The target is a peroxiredoxin from Pseudomonadota: MPGVRGLTIVVASTDAERFGSACTLASAHAALGGRTRLYLHDAAVRVLTAEHRLLATAQELGVAVIACQTGLAAQGVALPAGTEGGGMVSLLADLGDDRLIVV

The starting binder is a 118-residue nanobody: QVQLQESGGGLVQAGGSLRLSCAASGTTFGTILNGWYRQAPGKEREFVATISRGGITYYADSVKGRFTISRDNAKNTVYLQMNSLKPEDTAVYYCAVILSGPHRMFYWGQGTQVTVSS

The site combines two helical patches of the target, Ala30 to Leu32 and Thr57/Glu60/Leu61, with loop residues Met1, Pro2, Gly33 to Arg35 and Gly62. It offers small hydrophobic surfaces, exposed backbone, and charges at Glu60 and Arg35. The binder's CDR2 starts against target Glu60 and Leu61, its CDR3 reaches target Arg35 and Met1, and its framework aromatics cover target Leu32 and the N-terminus.

Numbering is sequential along each chain and follows no antibody scheme, and residues belong to the binder unless marked as the target's. All structures and binding effects here are model predictions, not experimental findings. Each step is compared with the parent, the best design up to that point.

Step 1, I56N/Y58L/R104D, is predicted to destabilize the complex. In the parent, Ile56 rests on target Glu60, Tyr58 covers target Ala31 and Leu61, and Arg104 hydrogen-bonds to the backbone of target Gly34 and Leu61. The variant has no reliable pose. Aspartate cannot donate hydrogen bonds to backbone carbonyls as arginine does, which is a plausible cause, though the CDR2 substitutions may contribute.

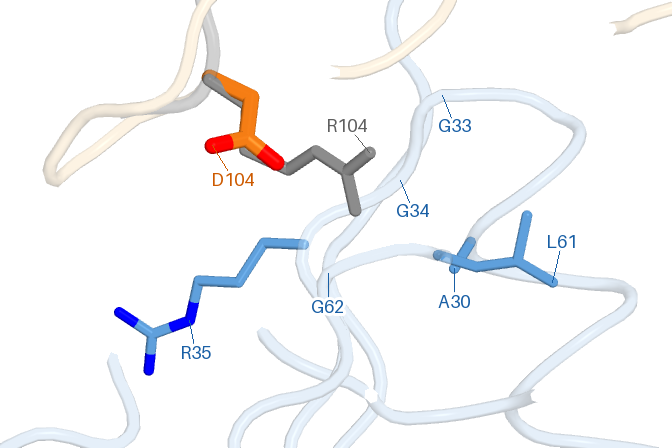
R104D overlaid on the parent's pose near target Gly34, Arg35 and Leu61, with the old side chain gray, the new one orange and target residues blue. Here and below, any dashes link polar atoms that lie close in one sampled model; a bond that most other predictions lack is treated as absent in the text.

Step 2 introduces I32N/H103Y, and predicted binding is improved. Ile32 only grazes target Leu61 and Gly62, and Asn32 is similarly light against target Glu60 and Gly62. Position 103 makes no lasting contact in either form. Elsewhere, Tyr58 gains packing on target Ala28 and Ile98 on target Gly33, while Arg104 loses its bond to target Gly34. An amide may suit the exposed backbone better than a hydrocarbon, but the two substitutions are not separated. Both are carried forward.

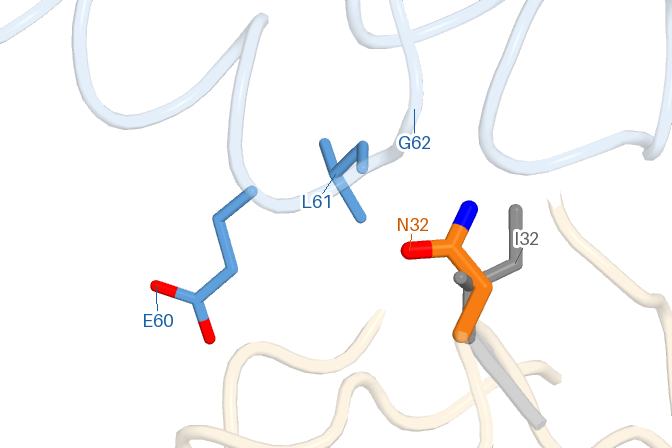
I32N beside target Glu60, Leu61 and Gly62.

Step 3, I56T/I98N/F106W, ranks far lower, and the parent stays. All three original side chains provide packing: Ile56 on target Glu60, Ile98 on target Gly33, and Phe106 on target Pro2 and Gly33. The variant cannot be placed with confidence. Two more polar residues and a larger ring may fit poorly on surfaces that the parent covers with nonpolar groups.

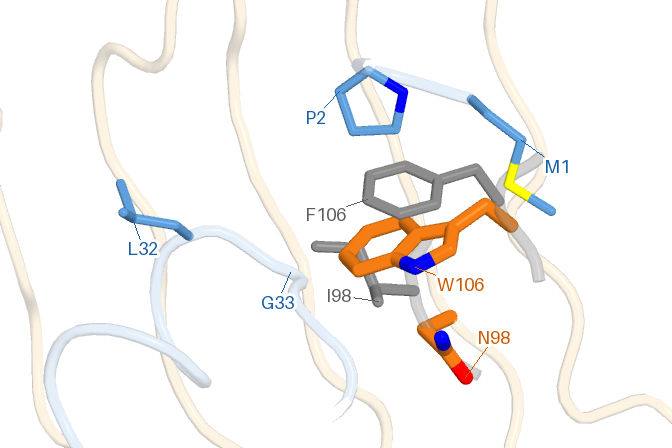
F106W and I98N overlaid on the parent's pose, with target Met1, Pro2, Leu32 and Gly33.

With N34T/S100N, step 4 underperforms by a wide margin in silico and is dropped. Neither Asn34 nor Ser100 touches the target consistently, yet the variant has no dependable binding pose. The contacts do not explain this result.

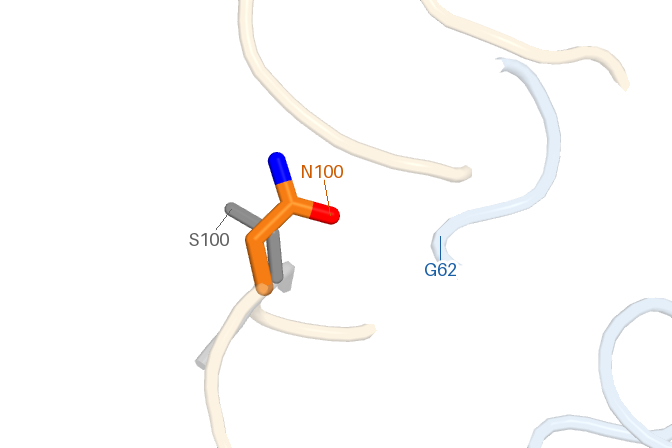
S100N near target Gly62.

Step 5, T31I/T57A/M105T, is predicted to stabilize the complex and becomes the parent. None of these positions holds a steady contact before or after. The gains appear at other residues, as Asn32 forms a hydrogen bond to the backbone of target Glu60 and Tyr37 packs against target Met1. This suggests an indirect effect on loop shape or seating, which cannot be assigned to any one substitution.

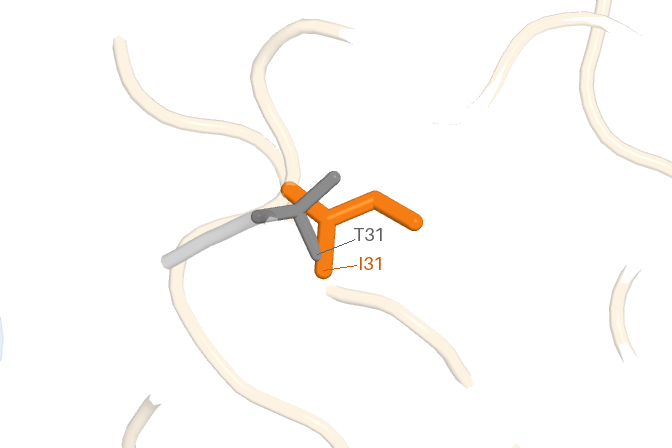
T31I, with no target residue close enough to be drawn.

Step 6 makes two reversions, N32I/T105M, and predicted binding is sharply reduced. The hydrogen bond from Asn32 to the backbone of target Glu60 disappears, leaving isoleucine brushing target Leu61 and Gly62. Position 105 still has no regular contact. Arg104 trades its backbone bond at target Ala30 for bonds at target Gly34 and Gly62, and Tyr58 leaves target Ala28. Loss of the amide is the most direct explanation, although Met105 may share the blame. The parent is retained.

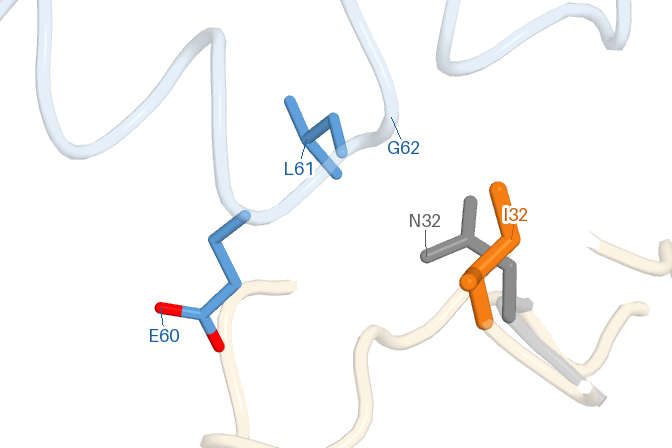
N32I beside target Glu60, Leu61 and Gly62.

The step 7 variant, R53V/G55F/Y58F, is expected to be a weaker binder and is set aside. Position 53 stays at the edge of target Glu60, while position 55 loses its faint contact there. Tyr58 spans target Ser27, Ala28, Ala31 and Leu61, whereas Phe58 keeps only Ala31 and Leu61. The smaller footprint may matter, but so may replacing a glycine in the CDR2 turn, where backbone flexibility is often needed.

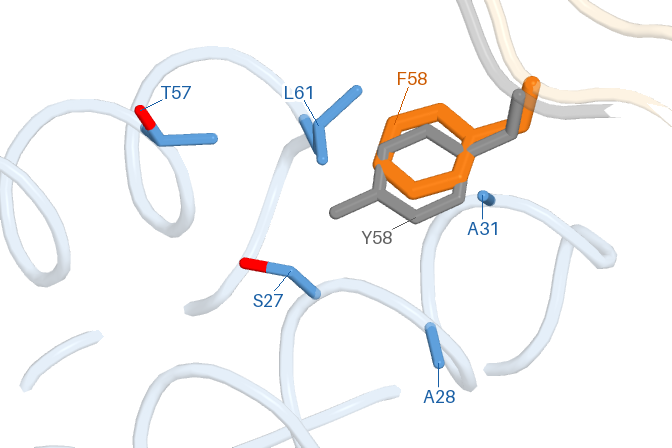
Y58F among target Ser27, Ala28, Ala31, Thr57 and Leu61.

Step 8, P102L/Y103N/R104L, is predicted to destabilize the complex severely. Pro102 and Tyr103 only skim target Arg35, but Arg104 bonds to the backbone of target Ala30 and Leu61 and lies along target Gly33 to Arg35. No trustworthy pose emerges for the variant. Leucine has neither the reach nor the hydrogen-bond donors of arginine, making R104L the leading suspect. Nothing is carried forward.

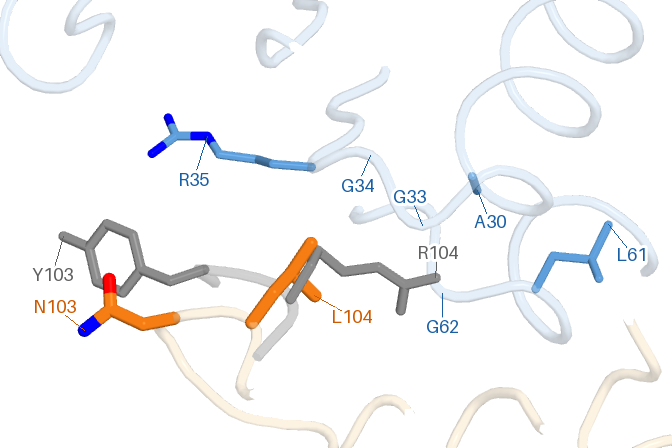
R104L and Y103N overlaid on the parent's pose near target Ala30, Gly33 to Arg35 and Leu61.

Step 9 applies N34T/S100N to the current parent, and predicted binding is essentially unchanged. Thr34 makes no steady contact, and Asn100 just reaches target Gly62. The Pro102 backbone gains a hydrogen bond to target Arg35, while Asn32 loses its bond to target Glu60 and Leu33 its packing on target Leu61. These changes may offset one another, and the parent stays. The same pair ranks far lower in step 4, so its effect appears to depend on the surrounding sequence.

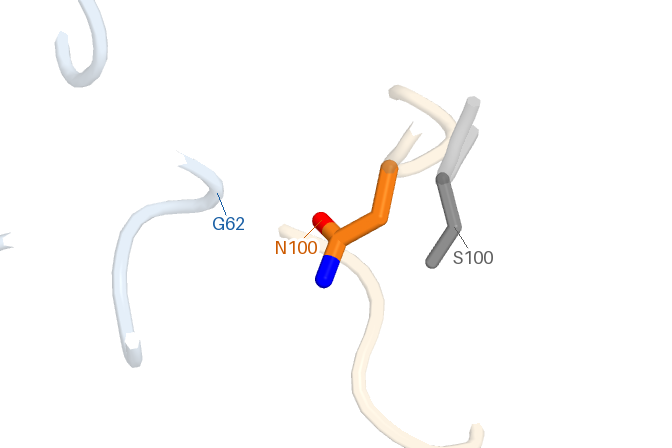
S100N with target Gly62.

Step 10, G54E/P102E, ranks far below the parent. Gly54 normally hydrogen-bonds through its backbone to target Glu60, and Pro102 sits at the fringe of target Arg35. The variant's placement is too uncertain to read new contacts. A glutamate at position 54 would bring a negative charge next to the target's carboxylate and could also distort the turn, though P102E is not cleared.

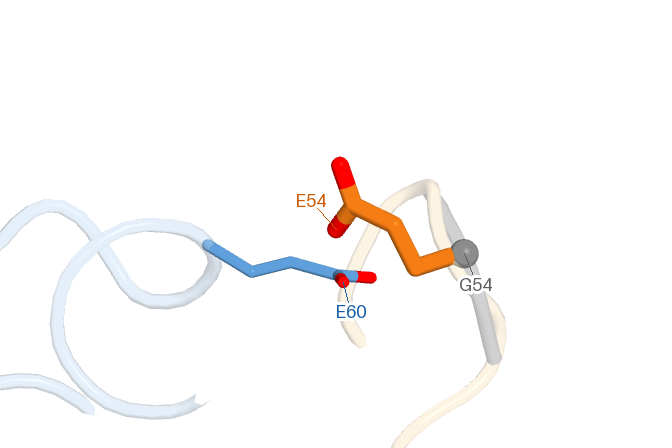
G54E overlaid on the parent's pose beside target Glu60.

In step 11, S52A/P102W greatly reduces predicted binding and is not kept. Ser52 both hydrogen-bonds to target Glu60 and packs against it, and alanine lacks the hydroxyl for that bond. Tryptophan adds considerable bulk near target Arg35 and removes proline's restraint on CDR3. Either could explain why the variant finds no convincing pose.

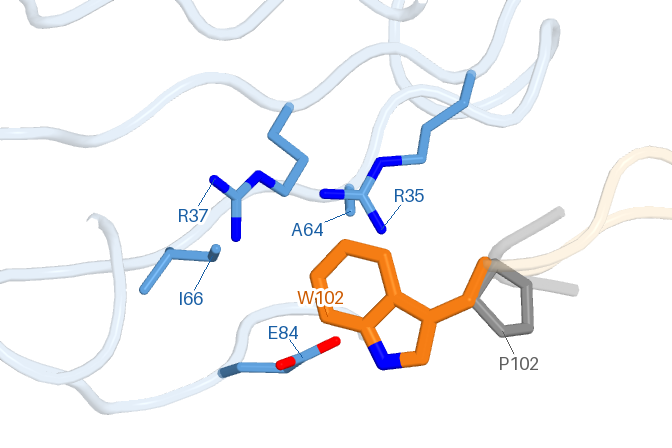
P102W with target Arg35, Arg37, Ala64, Ile66 and Glu84.

Step 12, F29S/N34T/Y58V, outperforms the parent in silico, and all three substitutions are carried forward. Positions 29 and 34 have no persistent contact before or after. Val58 keeps the packing on target Ala31 and Leu61 and gives up target Ser27 and Ala28. Nearby, Thr50 switches from a hydrogen bond with the backbone of target Ala31 to packing on that residue. A compact hydrophobic side chain therefore seems sufficient at position 58, which makes the smaller footprint a less likely explanation for step 7. The gain itself could come from any of the three.

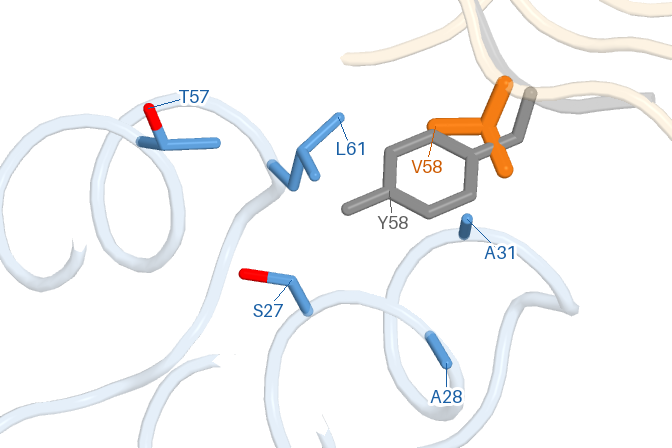
Y58V among target Ser27, Ala28, Ala31, Thr57 and Leu61.

Step 13 restores three starting residues with N32I/A57T/V58Y and is expected to give a much weaker binder. Ile32 packs against target Gly62 but cannot make the bond from Asn32 to the backbone of target Glu60. Position 57 stays out of contact, and Tyr58 covers the same target residues as valine, Ala31 and Leu61. Arg104 also loses its bond to target Ala30. The same two bonds are lost in step 6, which points toward position 32. The parent stands.

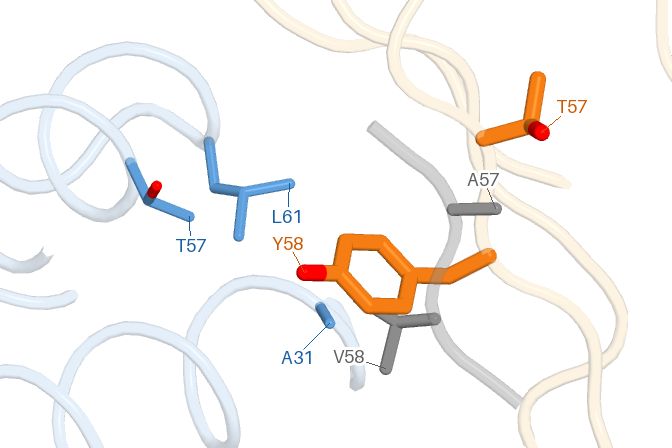
V58Y and A57T near target Ala31, Thr57 and Leu61.

Step 14, S52P/G54S, is predicted to destabilize the complex strongly and is discarded. Both parent residues hydrogen-bond to target Glu60, and the variant has no well-defined pose. Proline removes the hydroxyl at position 52 and constrains the backbone, while serine may disfavor a turn conformation open to glycine. Together they probably disrupt the grip on this carboxylate.

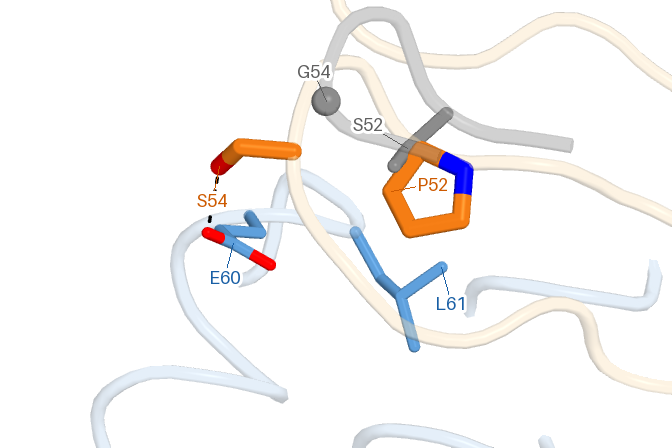
S52P and G54S beside target Glu60 and Leu61.

L33I/T50N/G54Y, in step 15, ranks much lower and leaves the parent in place. Leu33 rests on target Leu61, Thr50 on target Ala31, and Gly54 bonds to target Glu60. With no reliable pose for the variant, the causes are conjecture. Isoleucine branches closer to the backbone, asparagine brings an amide to a nonpolar contact, and tyrosine puts a large ring on the glycine turn.

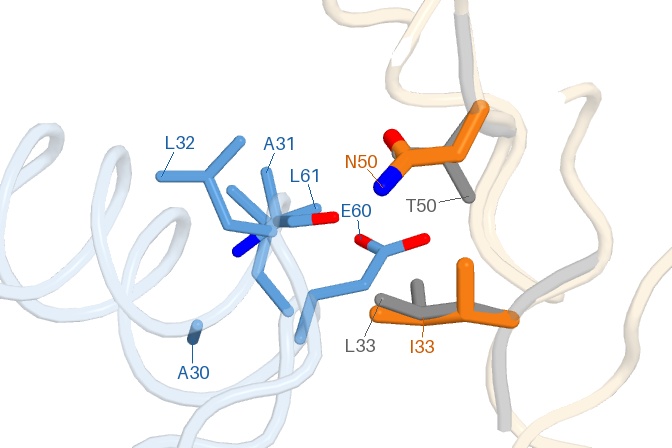
L33I and T50N overlaid on the parent's pose near target Ala30 to Leu32, Glu60 and Leu61.

Step 16, T50R/F106S, underperforms heavily in silico and is also dropped. Thr50 lies against target Ala31, where a long, charged arginine is unlikely to fit. Phe106 covers target Met1 and Gly33 with an aromatic surface that serine cannot supply. The variant is not confidently placed, and crowding or lost packing could each be responsible.

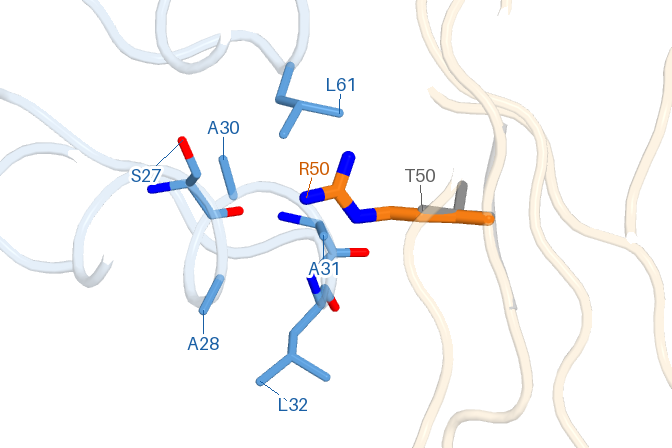
T50R overlaid on the parent's pose near target Ser27, Ala28, Ala30 to Leu32 and Leu61.

Step 17 makes the substitutions T50S/I98L/R104K, and predicted binding is greatly reduced. Although each is chemically conservative, no credible pose results. Serine lacks the methyl group that Thr50 may use against target Ala31, and Ile98 has only a marginal contact with target Gly33. Lysine keeps the charge of Arg104 but lacks the broad guanidinium suited to bridging the backbone of target Ala30 and Leu61. Charge alone may thus be insufficient, although R104K is not isolated. The parent is kept.

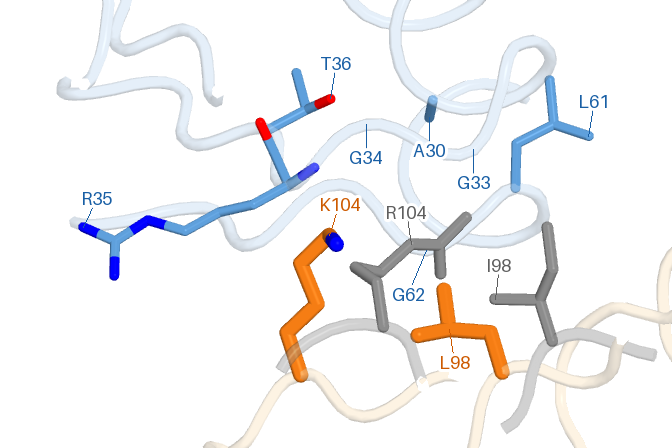
R104K and I98L with target Ala30, Gly33 to Thr36, Leu61 and Gly62.

The step 18 variant, L33N/G54R, is expected to be a far weaker binder and is not adopted. It replaces the leucine on target Leu61 with a polar residue and the glycine at target Glu60 with a bulky one, and its pose is unresolved. Arginine might seem a natural partner for glutamate, but variants with acidic, small polar, aromatic and basic residues at position 54 all rank far lower. A need for glycine's backbone geometry fits them all, though each carries other substitutions.

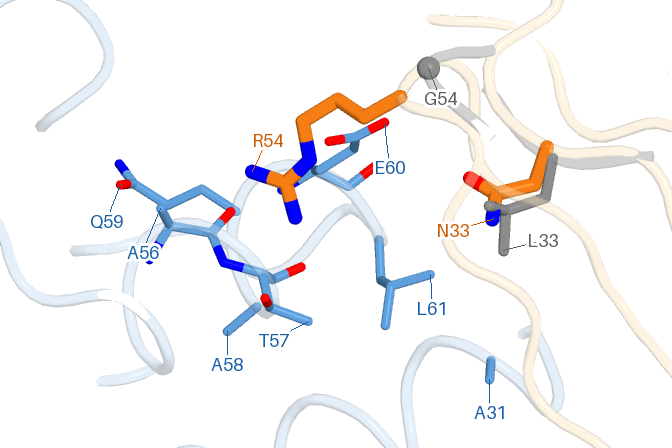
L33N and G54R overlaid on the parent's pose near target Ala31 and Ala56 to Leu61.

Step 19, N32I/V58Y/F106L, ranks far lower than the parent. Ile32 again forfeits the bond to the backbone of target Glu60 and only grazes target Leu61 and Gly62. Tyr58 retains target Ala31 and Leu61, while Leu106 scarcely reaches target Met1 and Gly33. Ile56 also loses its packing on target Leu61. New contacts from Ile98 to target Gly33 and from Arg104 to the backbone of target Gly62 apparently do not compensate for the missing amide and ring.

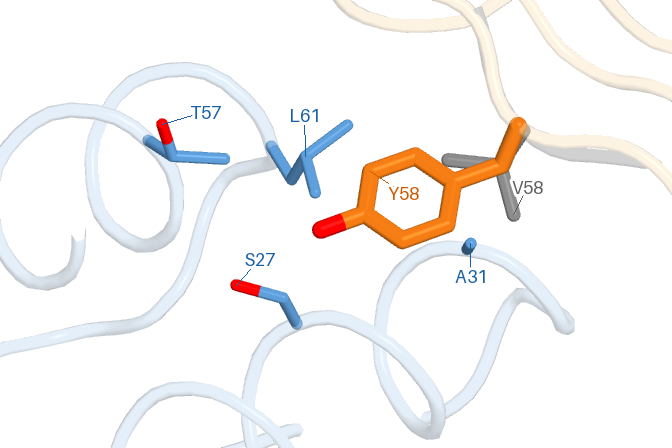
V58Y among target Ser27, Ala31, Thr57 and Leu61.

The best design overall is the one from step 12, which carries F29S/T31I/I32N/N34T/T57A/Y58V/H103Y/M105T. It ranks far higher than the starting nanobody, and its interface is predicted with moderate confidence.

Its sequence is: QVQLQESGGGLVQAGGSLRLSCAASGTTSGINLTGWYRQAPGKEREFVATISRGGIAVYADSVKGRFTISRDNAKNTVYLQMNSLKPEDTAVYYCAVILSGPYRTFYWGQGTQVTVSS

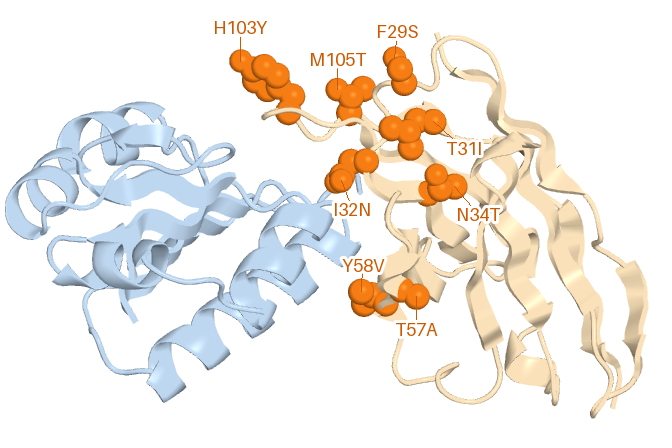
The whole final complex, with the target pale blue, the binder pale orange and the side chains that differ from the start as orange spheres.

The predictions favor a binder that surrounds target Glu60 with hydrogen bonds, using a small hydroxyl residue at Ser52, the backbone of Gly54, and an amide at Asn32 directed at the target's main chain. They also favor arginine at position 104, bridging the backbone of target Ala30 and Leu61 while lying against target Arg35. Between these polar anchors, the preferred packing comes from modest side chains, with Leu33, Thr50, Ile56 and Val58 over the patch around target Ala31 and Leu61. Aromatics complete the modelled interface, with Tyr37 on target Met1, Phe47 on target Leu32, and Phe106 on target Met1 and Gly33.

The predictions disfavor designs that return isoleucine to position 32, replace Ser52, Gly54 or Arg104, alter Leu33 or Thr50, or exchange Phe106 for a smaller or larger residue. Because every step combines substitutions, these are patterns across variants and do not establish single-residue effects. Position 58 and positions with no steady contact, such as 29, 31, 57 and 105, appear to offer the most room for change, provided each combination is assessed in its own sequence background.